# Editing a nanobody against a bacterial ABM domain-containing protein

The target, a bacterial ABM domain-containing protein: MKKIFHLQVENKNSDRLVDAIKHEIRKYIKRERAKKTPEGFHFWEFECRFGETSENAEAVHQADLSEEIDKAHSAKWSECYVEIIAVPAKKPATPAKVVEEKK

The starting nanobody (both chains are numbered sequentially): QVQLVESGGGLVQAGGSLRLSCAASGSISDFILFGWYRQAPGKQRDFLAVISYGGRTDYADSVKGRFTISRDNAKNTAYLQMNSLKVEDTAVYYCAAATEDDRTTFYWGQGTQVTVSS

Backbone model:
């Protein structure tokens, strides 16, 4: 997936647009993960980039995409670029680092 | 039509080094994965290393620390730097690749001979 999503559309609720974008991304990843891998590979890894444009997009972990979209929505962006590339892998995907909040 | 062309093979003494190259062409979509494999006479083809479009790598234990895979996305080219070569590294070395639009199929080069003499 290499797609520009509009976060503000005339006559549409922006919160619902954000929810729809997140749902589309989850459906895409689920569909791609179910595909057969090439010989010698048993896993899919999703390499993601996110930004305001394709030119300024930066690498992000797939688990952080939802948070990045929320940040763009809060910052009143009109659109965002989402890139998700499924890559065959020898090992299961590395989990996102858990940021522990210290009280 | 996807084509992979290996180069850089040859004869080298044990303890020496070689750098293999694999130039890929013929795809409209990106090459999402490059890999290096080898096959000695009478043996199965062995996995050595892979590198993703984003630069993530994985190595077979037998070559980890001696071999380094890299890629140049602008040239659609992958490399295998082989150091501290041993006689048991003698084999035909194959490049493999997958494209974004056909992620389930590997394309293979014709191979390049590497011979390590004692």
């Amino acid at each position: 997936m290499k797609k520009i999503f509009h976060l503000q559309v005339e006559n549409k609720n922006s919160d619902r647009l954000v929810d729809a974008i997140k749902h589309e991304i989850r459906k895409y990843i689920k569909r791609e993960r179910a595909k057969k891998t090439p010989e010698g590979f048993h896993f899919w890894e999703f390499e993601c980039r996110f930004g305001e444009t394709s030119e300024n997009a930066e690498a992000v972990h797939q688990a952080d995409l939802s948070e990045e979209i929320d940040k763009a929505h809060s910052a009143k962006w009109s659109e965002c670029y989402v890139e998700i590339i499924a890559v065959p892998a020898k090992k299961p995907a590395t989990p996102a680092k858990v940021v522990e909040e210290k009280k | 039509q996807v084509q992979l062309v290996e180069s850089g093979g040859g004869l080298v003494q044990a303890g020496g080094s070689l750098r293999l190259s694999c130039a890929a062409s013929g795809s409209i979509s990106d090459f999402i994965l490059f890999g290096w494999y080898r096959q000695a006479p009478g043996k199965q083809r062995d996995f050595l290393a892979v590198i993703s479009y984003g630069g993530r790598t994985d190595y077979a234990d037998s070559v980890k620390g001696r071999f380094t895979i890299s890629r140049d996305n602008a040239k659609n080219t992958a490399y295998l730097q082989m150091n501290s070569l041993k006689v048991e590294d003698t084999a035909v070395y194959y490049c493999a690749a997958a494209t974004e639009d056909d992620r389930t199929t590997f394309y293979w080069g014709q191979g390049t001979q590497v011979t390590v003499s004692s």

All structures and binding outcomes described here come from computation, and none is an experimental measurement.

## Leu33Phe

The starting design is the first reference, the best design so far, against which a candidate is judged. Its Leu33, in CDR1, rests against target Phe41 and Pro88, and this candidate replaces it with phenylalanine.

The edit is predicted to impair binding. The candidate has no reliable modelled pose, so its contacts are unknown. A rigid ring may fit this nonpolar spot less well than leucine does.

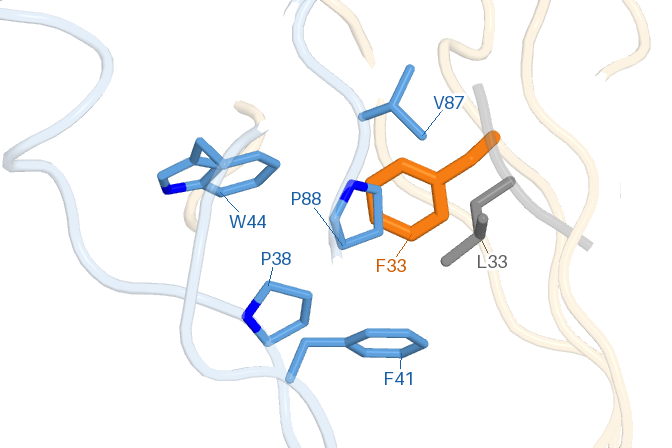
Leu33Phe beside target Phe41 and Pro88, with the old side chain in gray, the new one in orange and target residues in blue. The close-ups each come from a single predicted structure, whose polar contacts are dashed; the text counts only contacts that most of the models share.

## Arg103Trp

Binder Arg103, in CDR3, forms a salt bridge with target Glu32 and lies against Trp44 and Ala86, though it also sits near the like-charged Lys35. Here it becomes tryptophan.

This candidate underperforms badly in silico and cannot be placed on the target with confidence. Tryptophan offers plenty of nonpolar surface but no charge to pair with Glu32, which probably costs more than is gained by ending any repulsion from Lys35.

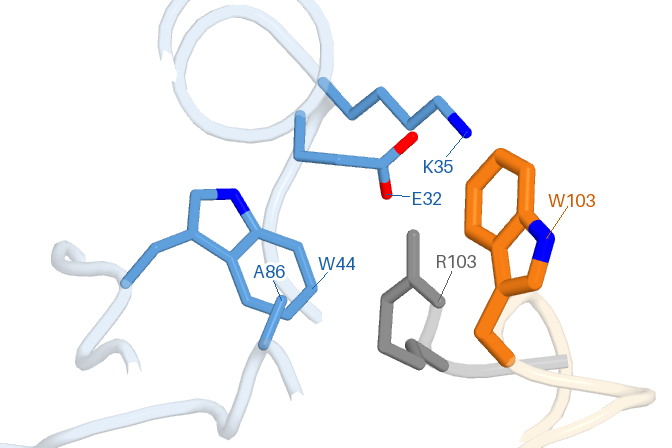
Arg103Trp, overlaid on the reference pose, with target Glu32, Lys35, Trp44 and Ala86.

## Asp58Trp

In CDR2, binder Asp58 only grazes target Lys90 and Lys91. The edit puts a tryptophan in its place.

The change is computed to be strongly unfavorable, and no trustworthy pose emerges. A lightly touching residue is not necessarily free to change: the large ring may crowd this target loop, and it removes a negative charge near the lysines.

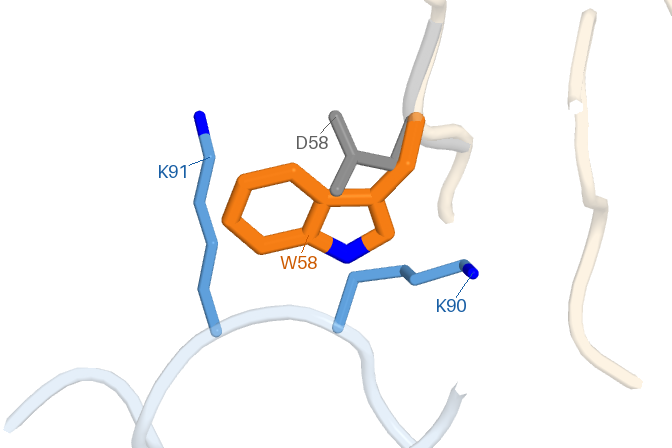
Asp58Trp, superimposed on the reference pose, next to target Lys90 and Lys91.

## Glu100Asp

Binder Glu100, in CDR3, makes a salt bridge with target Lys2. Aspartate keeps the charge on a side chain one carbon shorter.

Predicted binding is essentially unchanged, and the reference stays. Asp100 no longer pairs with Lys2 and just brushes target Ile85. The salt bridge therefore seems to contribute little, as is common for charge pairs exposed to water.

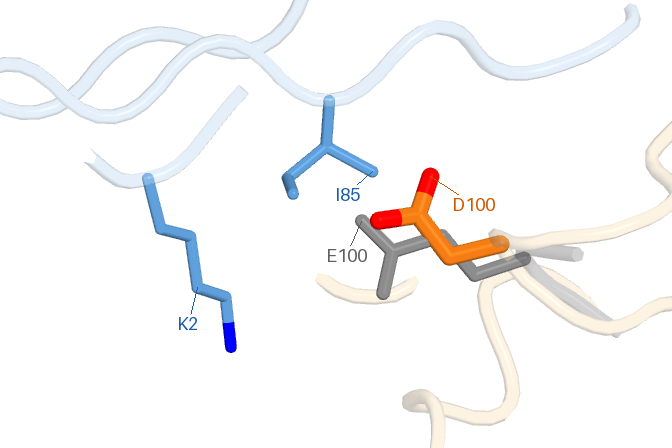
Glu100Asp with target Lys2 and Ile85.

## Arg56Lys

Arg56, in the binder's CDR2, lies along target Glu45 and forms a salt bridge with it. This candidate substitutes lysine.

In silico the two designs perform about equally, so arginine is retained. Lys56 keeps both the packing and the salt bridge with Glu45, suggesting that either long, positive side chain can serve here.

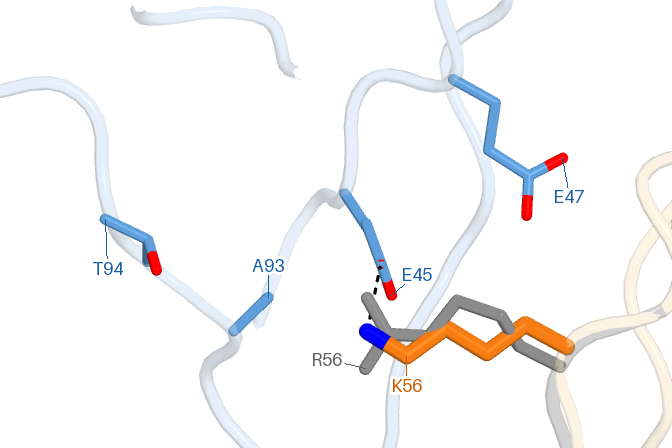
Arg56Lys near target Glu45, Glu47, Ala93 and Thr94.

## Asp58Glu

Binder Asp58, with its faint contact to target Lys90 and Lys91, is now lengthened to glutamate.

The edit is predicted to improve binding, and this candidate becomes the reference. Glu58 hydrogen-bonds to the backbone of Lys90 and Lys91 and packs against Lys90. The extra carbon probably lets the carboxylate reach backbone NH groups, which tryptophan could not satisfy in the same way. Although the partners are lysines, the modelled bonds are to their main chain rather than their charged tips.

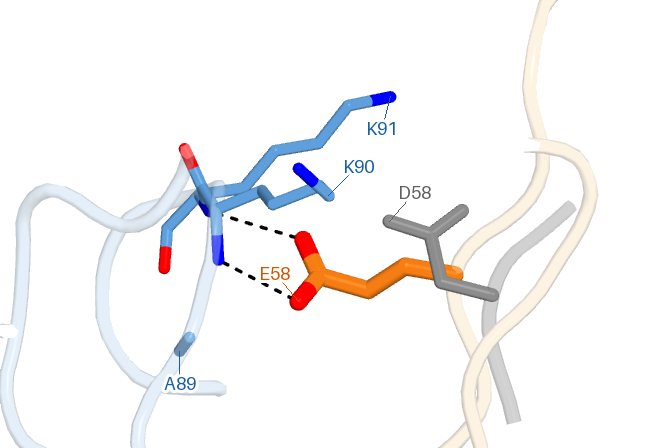
Asp58Glu alongside target Ala89, Lys90 and Lys91.

## Arg56Ser

In the reference, which now carries Glu58, binder Arg56 packs and pairs with target Glu45 and also hydrogen-bonds to the backbone of Lys91. The edit shortens it to serine.

Serine is predicted to diminish binding sharply, leaving the pose uncertain. Since lysine is tolerated, the likely requirement is length, positive charge or both. Serine removes them together, so their roles cannot be separated.

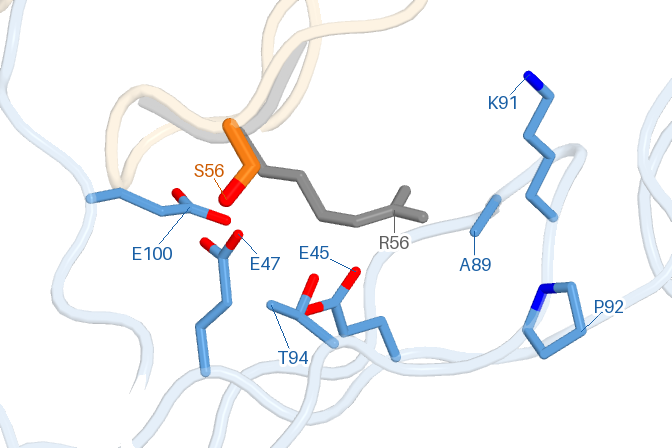
Arg56Ser, laid over the reference pose, with target Glu45, Glu47 and Lys91.

## Thr104Phe

Binder Thr104, in CDR3, makes only glancing contact with target Lys36, Pro38 and Trp44. It is exchanged for phenylalanine.

The computed effect is very unfavorable. Phe104 does pack against Trp44, but binder Val50 loses its contact with target Phe41. The ring may shift the nanobody enough to loosen packing elsewhere, although the contacts do not fully account for so large a drop.

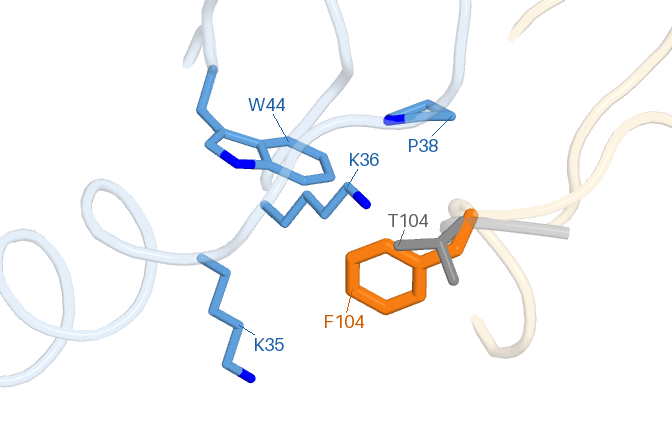
Thr104Phe among target Lys35, Lys36, Pro38 and Trp44.

## Ile32Gly

Ile32, in the binder's CDR1, sits against Ile85 and Val87 on a target strand. Glycine removes the side chain altogether.

The candidate underperforms the reference by a wide margin in silico, with no dependable pose. Glycine probably leaves that hydrophobic surface uncovered, and its flexibility may also loosen CDR1.

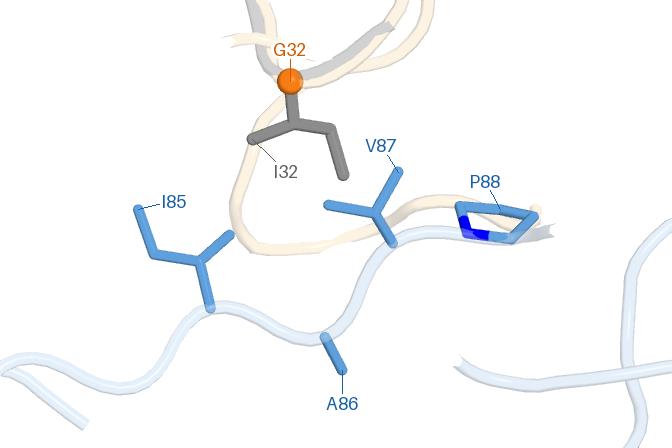
Ile32Gly, placed on the reference pose, facing target Ile85, Ala86, Val87 and Pro88.

## Gly54Leu

Binder Gly54, in CDR2, touches the target through a backbone hydrogen bond with Glu47. This edit gives the position a leucine side chain.

Leucine is predicted to boost binding greatly, and the candidate takes over as the reference. Leu54 keeps the backbone bond and packs against Glu47 and Arg49, whose side chains have nonpolar stems despite their charges. Next door, binder Tyr53 gains a backbone hydrogen bond with Glu47, and both hydrogen-bonds to and packs against target Glu83. Binder Leu33 loses contact with target Pro88. The benefit likely comes from covering new surface while seating CDR2 more closely on the target's strands.

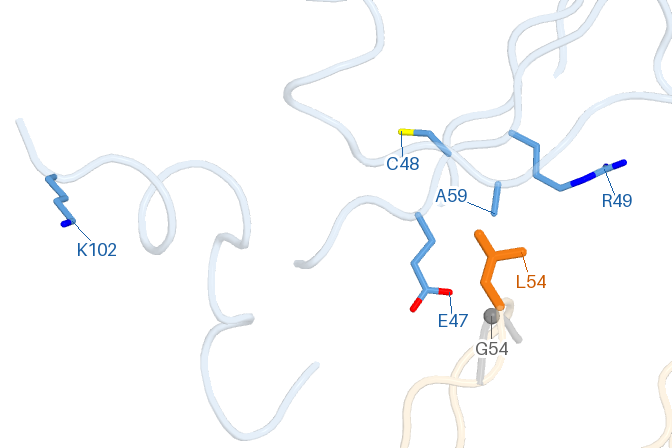
Gly54Leu with target Glu47, Cys48, Arg49 and Ala59.

## Leu54Met

The new binder Leu54, packed on target Glu47 and Arg49 and bonded to Glu47 through its backbone, is changed to methionine.

This edit is computed to be unfavorable. Met54 preserves those contacts and adds target Cys48, while binder Ile32, Leu33 and Arg56 pick up packing on target Val87, Pro88 and Glu45, respectively. However, binder Tyr53 loses its backbone bond to Glu47 and its hold on Glu83. Flexible methionine may position the loop less well than leucine, and the added contacts apparently do not compensate.

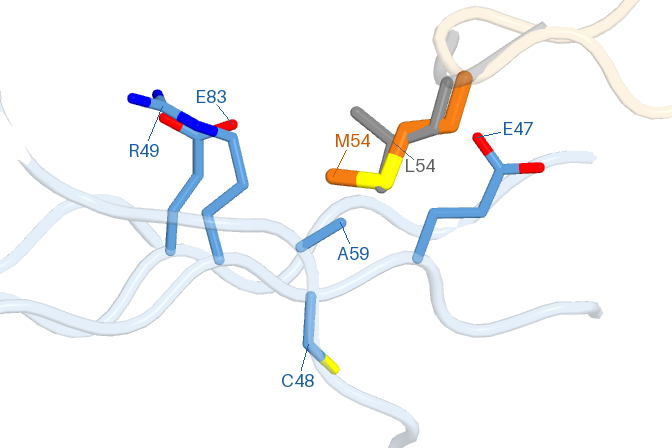
Leu54Met beside target Glu47, Cys48, Arg49 and Glu83.

## Leu54Thr

The same Leu54, lying across target Glu47 and Arg49, is replaced with the smaller, polar threonine.

A large loss of binding is predicted. Thr54 keeps the backbone bond and packing with Glu47 and adds a further hydrogen bond to it, but no longer reaches Arg49. Binder Tyr53 loses the same contacts as with methionine, while Ile32 and Leu33 settle against target Val87. Across glycine, threonine, methionine and leucine, reaching Arg49 seems to help, and only leucine also supports the Tyr53 network.

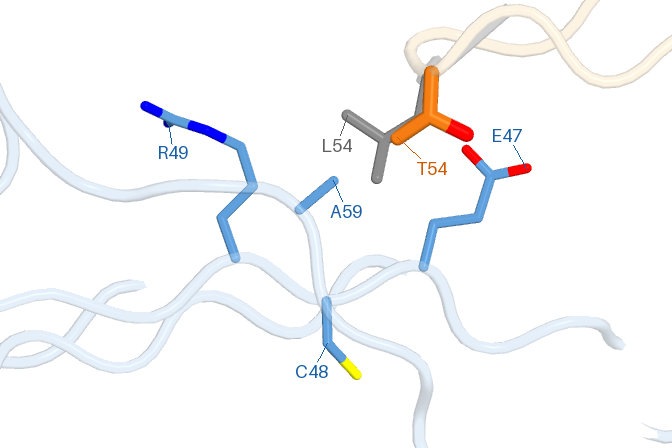
Leu54Thr next to target Glu47, Cys48 and Arg49.

## Tyr53Phe

Binder Tyr53 packs on target Glu83 and Ile85, hydrogen-bonds to Glu83 and makes a backbone bond with Glu47. Phenylalanine is the same side chain without the hydroxyl.

The candidate underperforms in silico. Phe53 retains only the packing on Ile85. In CDR3, binder Glu100 loses packing on Ile85, and Arg103 loses a hydrogen bond to the backbone of target Glu32. The hydroxyl probably anchors the ring at Glu83 and helps steady the wider pose.

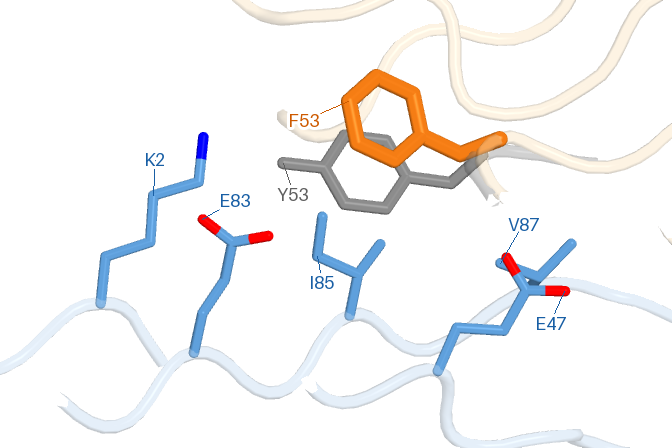
Tyr53Phe with target Glu47, Glu83 and Ile85.

## Tyr53Ser

Binder Tyr53, in contact with target Glu47, Glu83 and Ile85, now becomes serine, which has a hydroxyl but no ring.

This too is predicted to impair binding. Ser53 merely skims Glu47, and binder Arg103 again loses its bond to the Glu32 backbone. Binder Ile32 and Leu33 gain packing on target Val87, and Arg56 on Glu45, without making up the difference. Together, the two substitutions suggest that the hydroxyl is useful when a ring carries it out to Glu83.

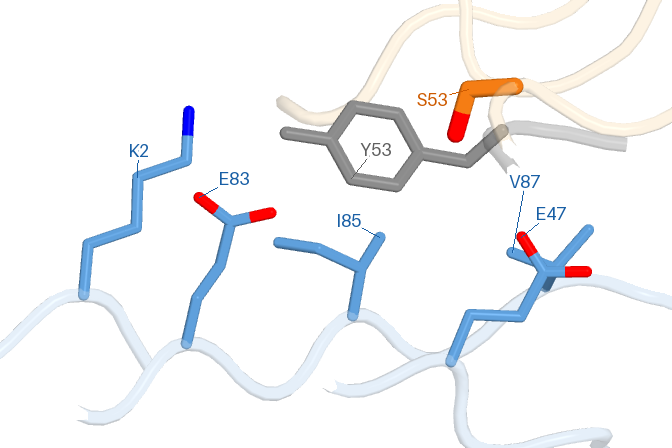
Tyr53Ser near target Glu47, Glu83, Ile85 and Val87.

## Arg103Val

In the current reference, binder Arg103 engages target Glu32 through a salt bridge and a hydrogen bond to its backbone, and packs on Trp44 and Ala86 near Lys35. The edit introduces valine.

Valine is computed to be highly unfavorable. It packs on target Trp44 and Pro88 but leaves Glu32 behind. Farther away, binder Asp30 loses its salt bridge with target Lys2 and Tyr53 its hydrogen bonds, though Arg56 regains a salt bridge with Glu45. With both a large and a small uncharged replacement faring poorly, arginine's link to Glu32 looks like an anchor for the interface.

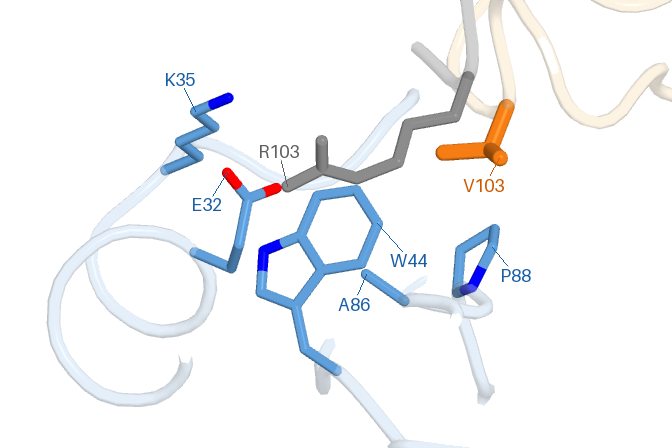
Arg103Val with target Glu32, Lys35, Trp44, Ala86 and Pro88.

## Glu100Tyr

Binder Glu100 pairs with target Lys2 and, in this reference, packs against Ile85. The candidate has tyrosine instead.

It outperforms the reference in silico and replaces it. Tyr100 gives up the salt bridge, packs on Ile85 and hydrogen-bonds to the backbone of target Met1. This fits the aspartate result, which suggested that the salt bridge is dispensable. An aromatic ring probably covers Ile85 better, while still offering a polar tip.

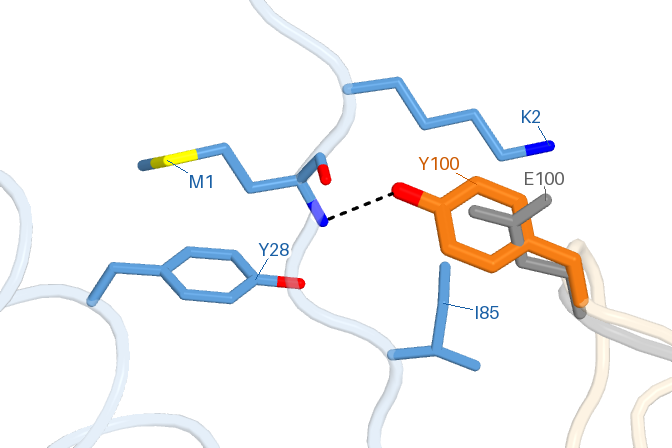
Glu100Tyr beside target Met1, Lys2 and Ile85.

## Ser52Thr

Ser52, in the binder's CDR2, hydrogen-bonds to target Glu47. Threonine keeps the hydroxyl and adds a methyl group.

The edit is computed to be roughly neutral and is not carried forward. Thr52 holds the bond to Glu47 and adds packing on target Val87. There seems to be room for the methyl, but little to gain from it.

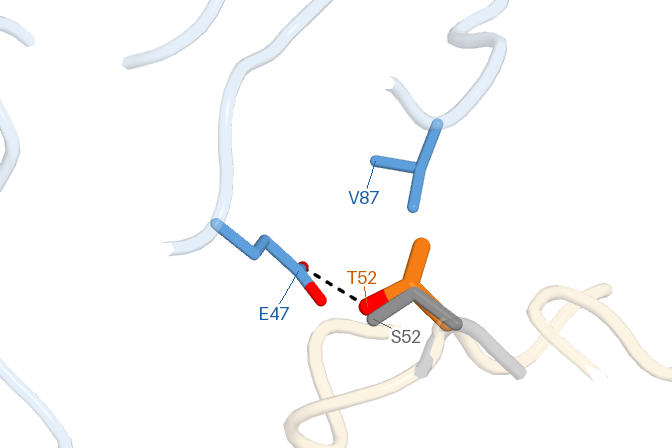
Ser52Thr with target Glu47 and Val87.

## Phe106Asn

Binder Phe106, in CDR3, rests on target Pro38 and Phe41. This candidate swaps it for asparagine.

The swap is predicted to diminish binding, so phenylalanine stays. Asn106 loses both contacts and only grazes target Glu39. A short, polar amide is probably a poor substitute for a ring against these nonpolar residues.

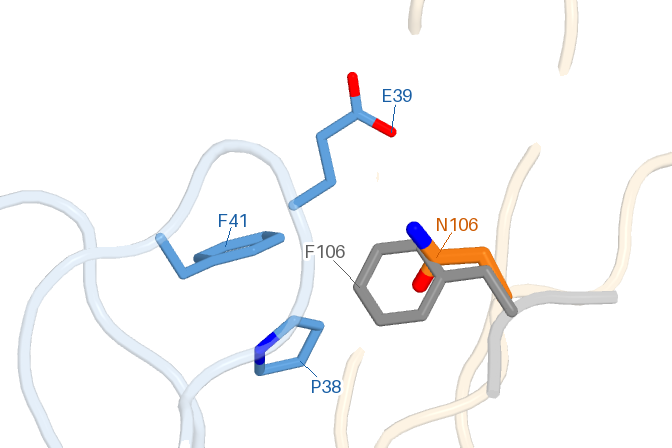
Phe106Asn near target Pro38, Glu39 and Phe41.

## The final design

The best design overall carries Gly54Leu, Asp58Glu and Glu100Tyr. It far outperforms the starting nanobody in silico, and its interface is predicted with confidence.

Its sequence: QVQLVESGGGLVQAGGSLRLSCAASGSISDFILFGWYRQAPGKQRDFLAVISYLGRTEYADSVKGRFTISRDNAKNTAYLQMNSLKVEDTAVYYCAAATYDDRTTFYWGQGTQVTVSS

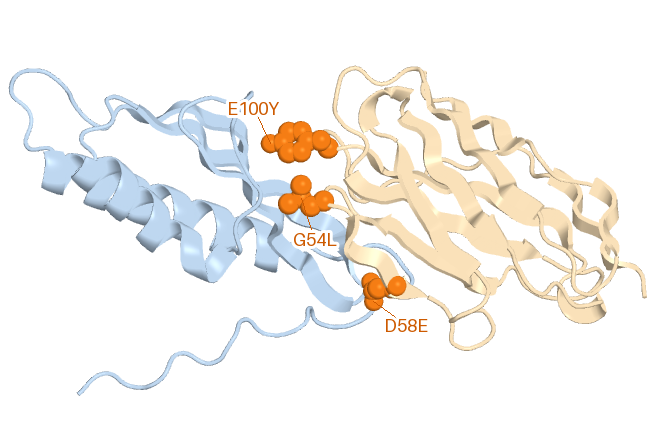
The final complex, with the target in pale blue, the binder in pale orange and the side chains that differ from the start as orange spheres.

## What this target wants from a binder

Along the target strands bearing Glu47, Arg49, Glu83 and Ile85, the predictions favor side chains that combine packing with well-placed hydrogen bonds. Binder position 54 does best with leucine, position 53 needs tyrosine's ring and hydroxyl together, and position 52 accepts serine or threonine. Tyrosine is preferred to an acid at 100, beside target Ile85 and Met1.

The target's nonpolar surface is best covered, in these models, by binder Ile32 on Ile85, Leu33 on Phe41 and Pro88, and Phe106 on Pro38 and Phe41. Binder Val50 and Phe47 also pack on target Phe41 and Lys90, respectively, and binder Asp30 pairs with Lys2, but these positions are untested.

Among charged binder residues, the predictions favor arginine at 103 to reach target Glu32, and glutamate at 58 to reach the backbone of Lys90 and Lys91. Position 56 suits arginine or lysine, though its partner varies: in the final design, Arg56 bonds to the backbone of target Pro92 and packs on Ala93 instead of pairing with Glu45.

The predictions weigh against bulky rings at binder positions 33, 58, 103 and 104, and against small replacements at 32, 53, 54, 56, 103 and 106. They also discourage judging an edit by its own new contacts, since several candidates gain one locally, lose others elsewhere and are computed to bind worse.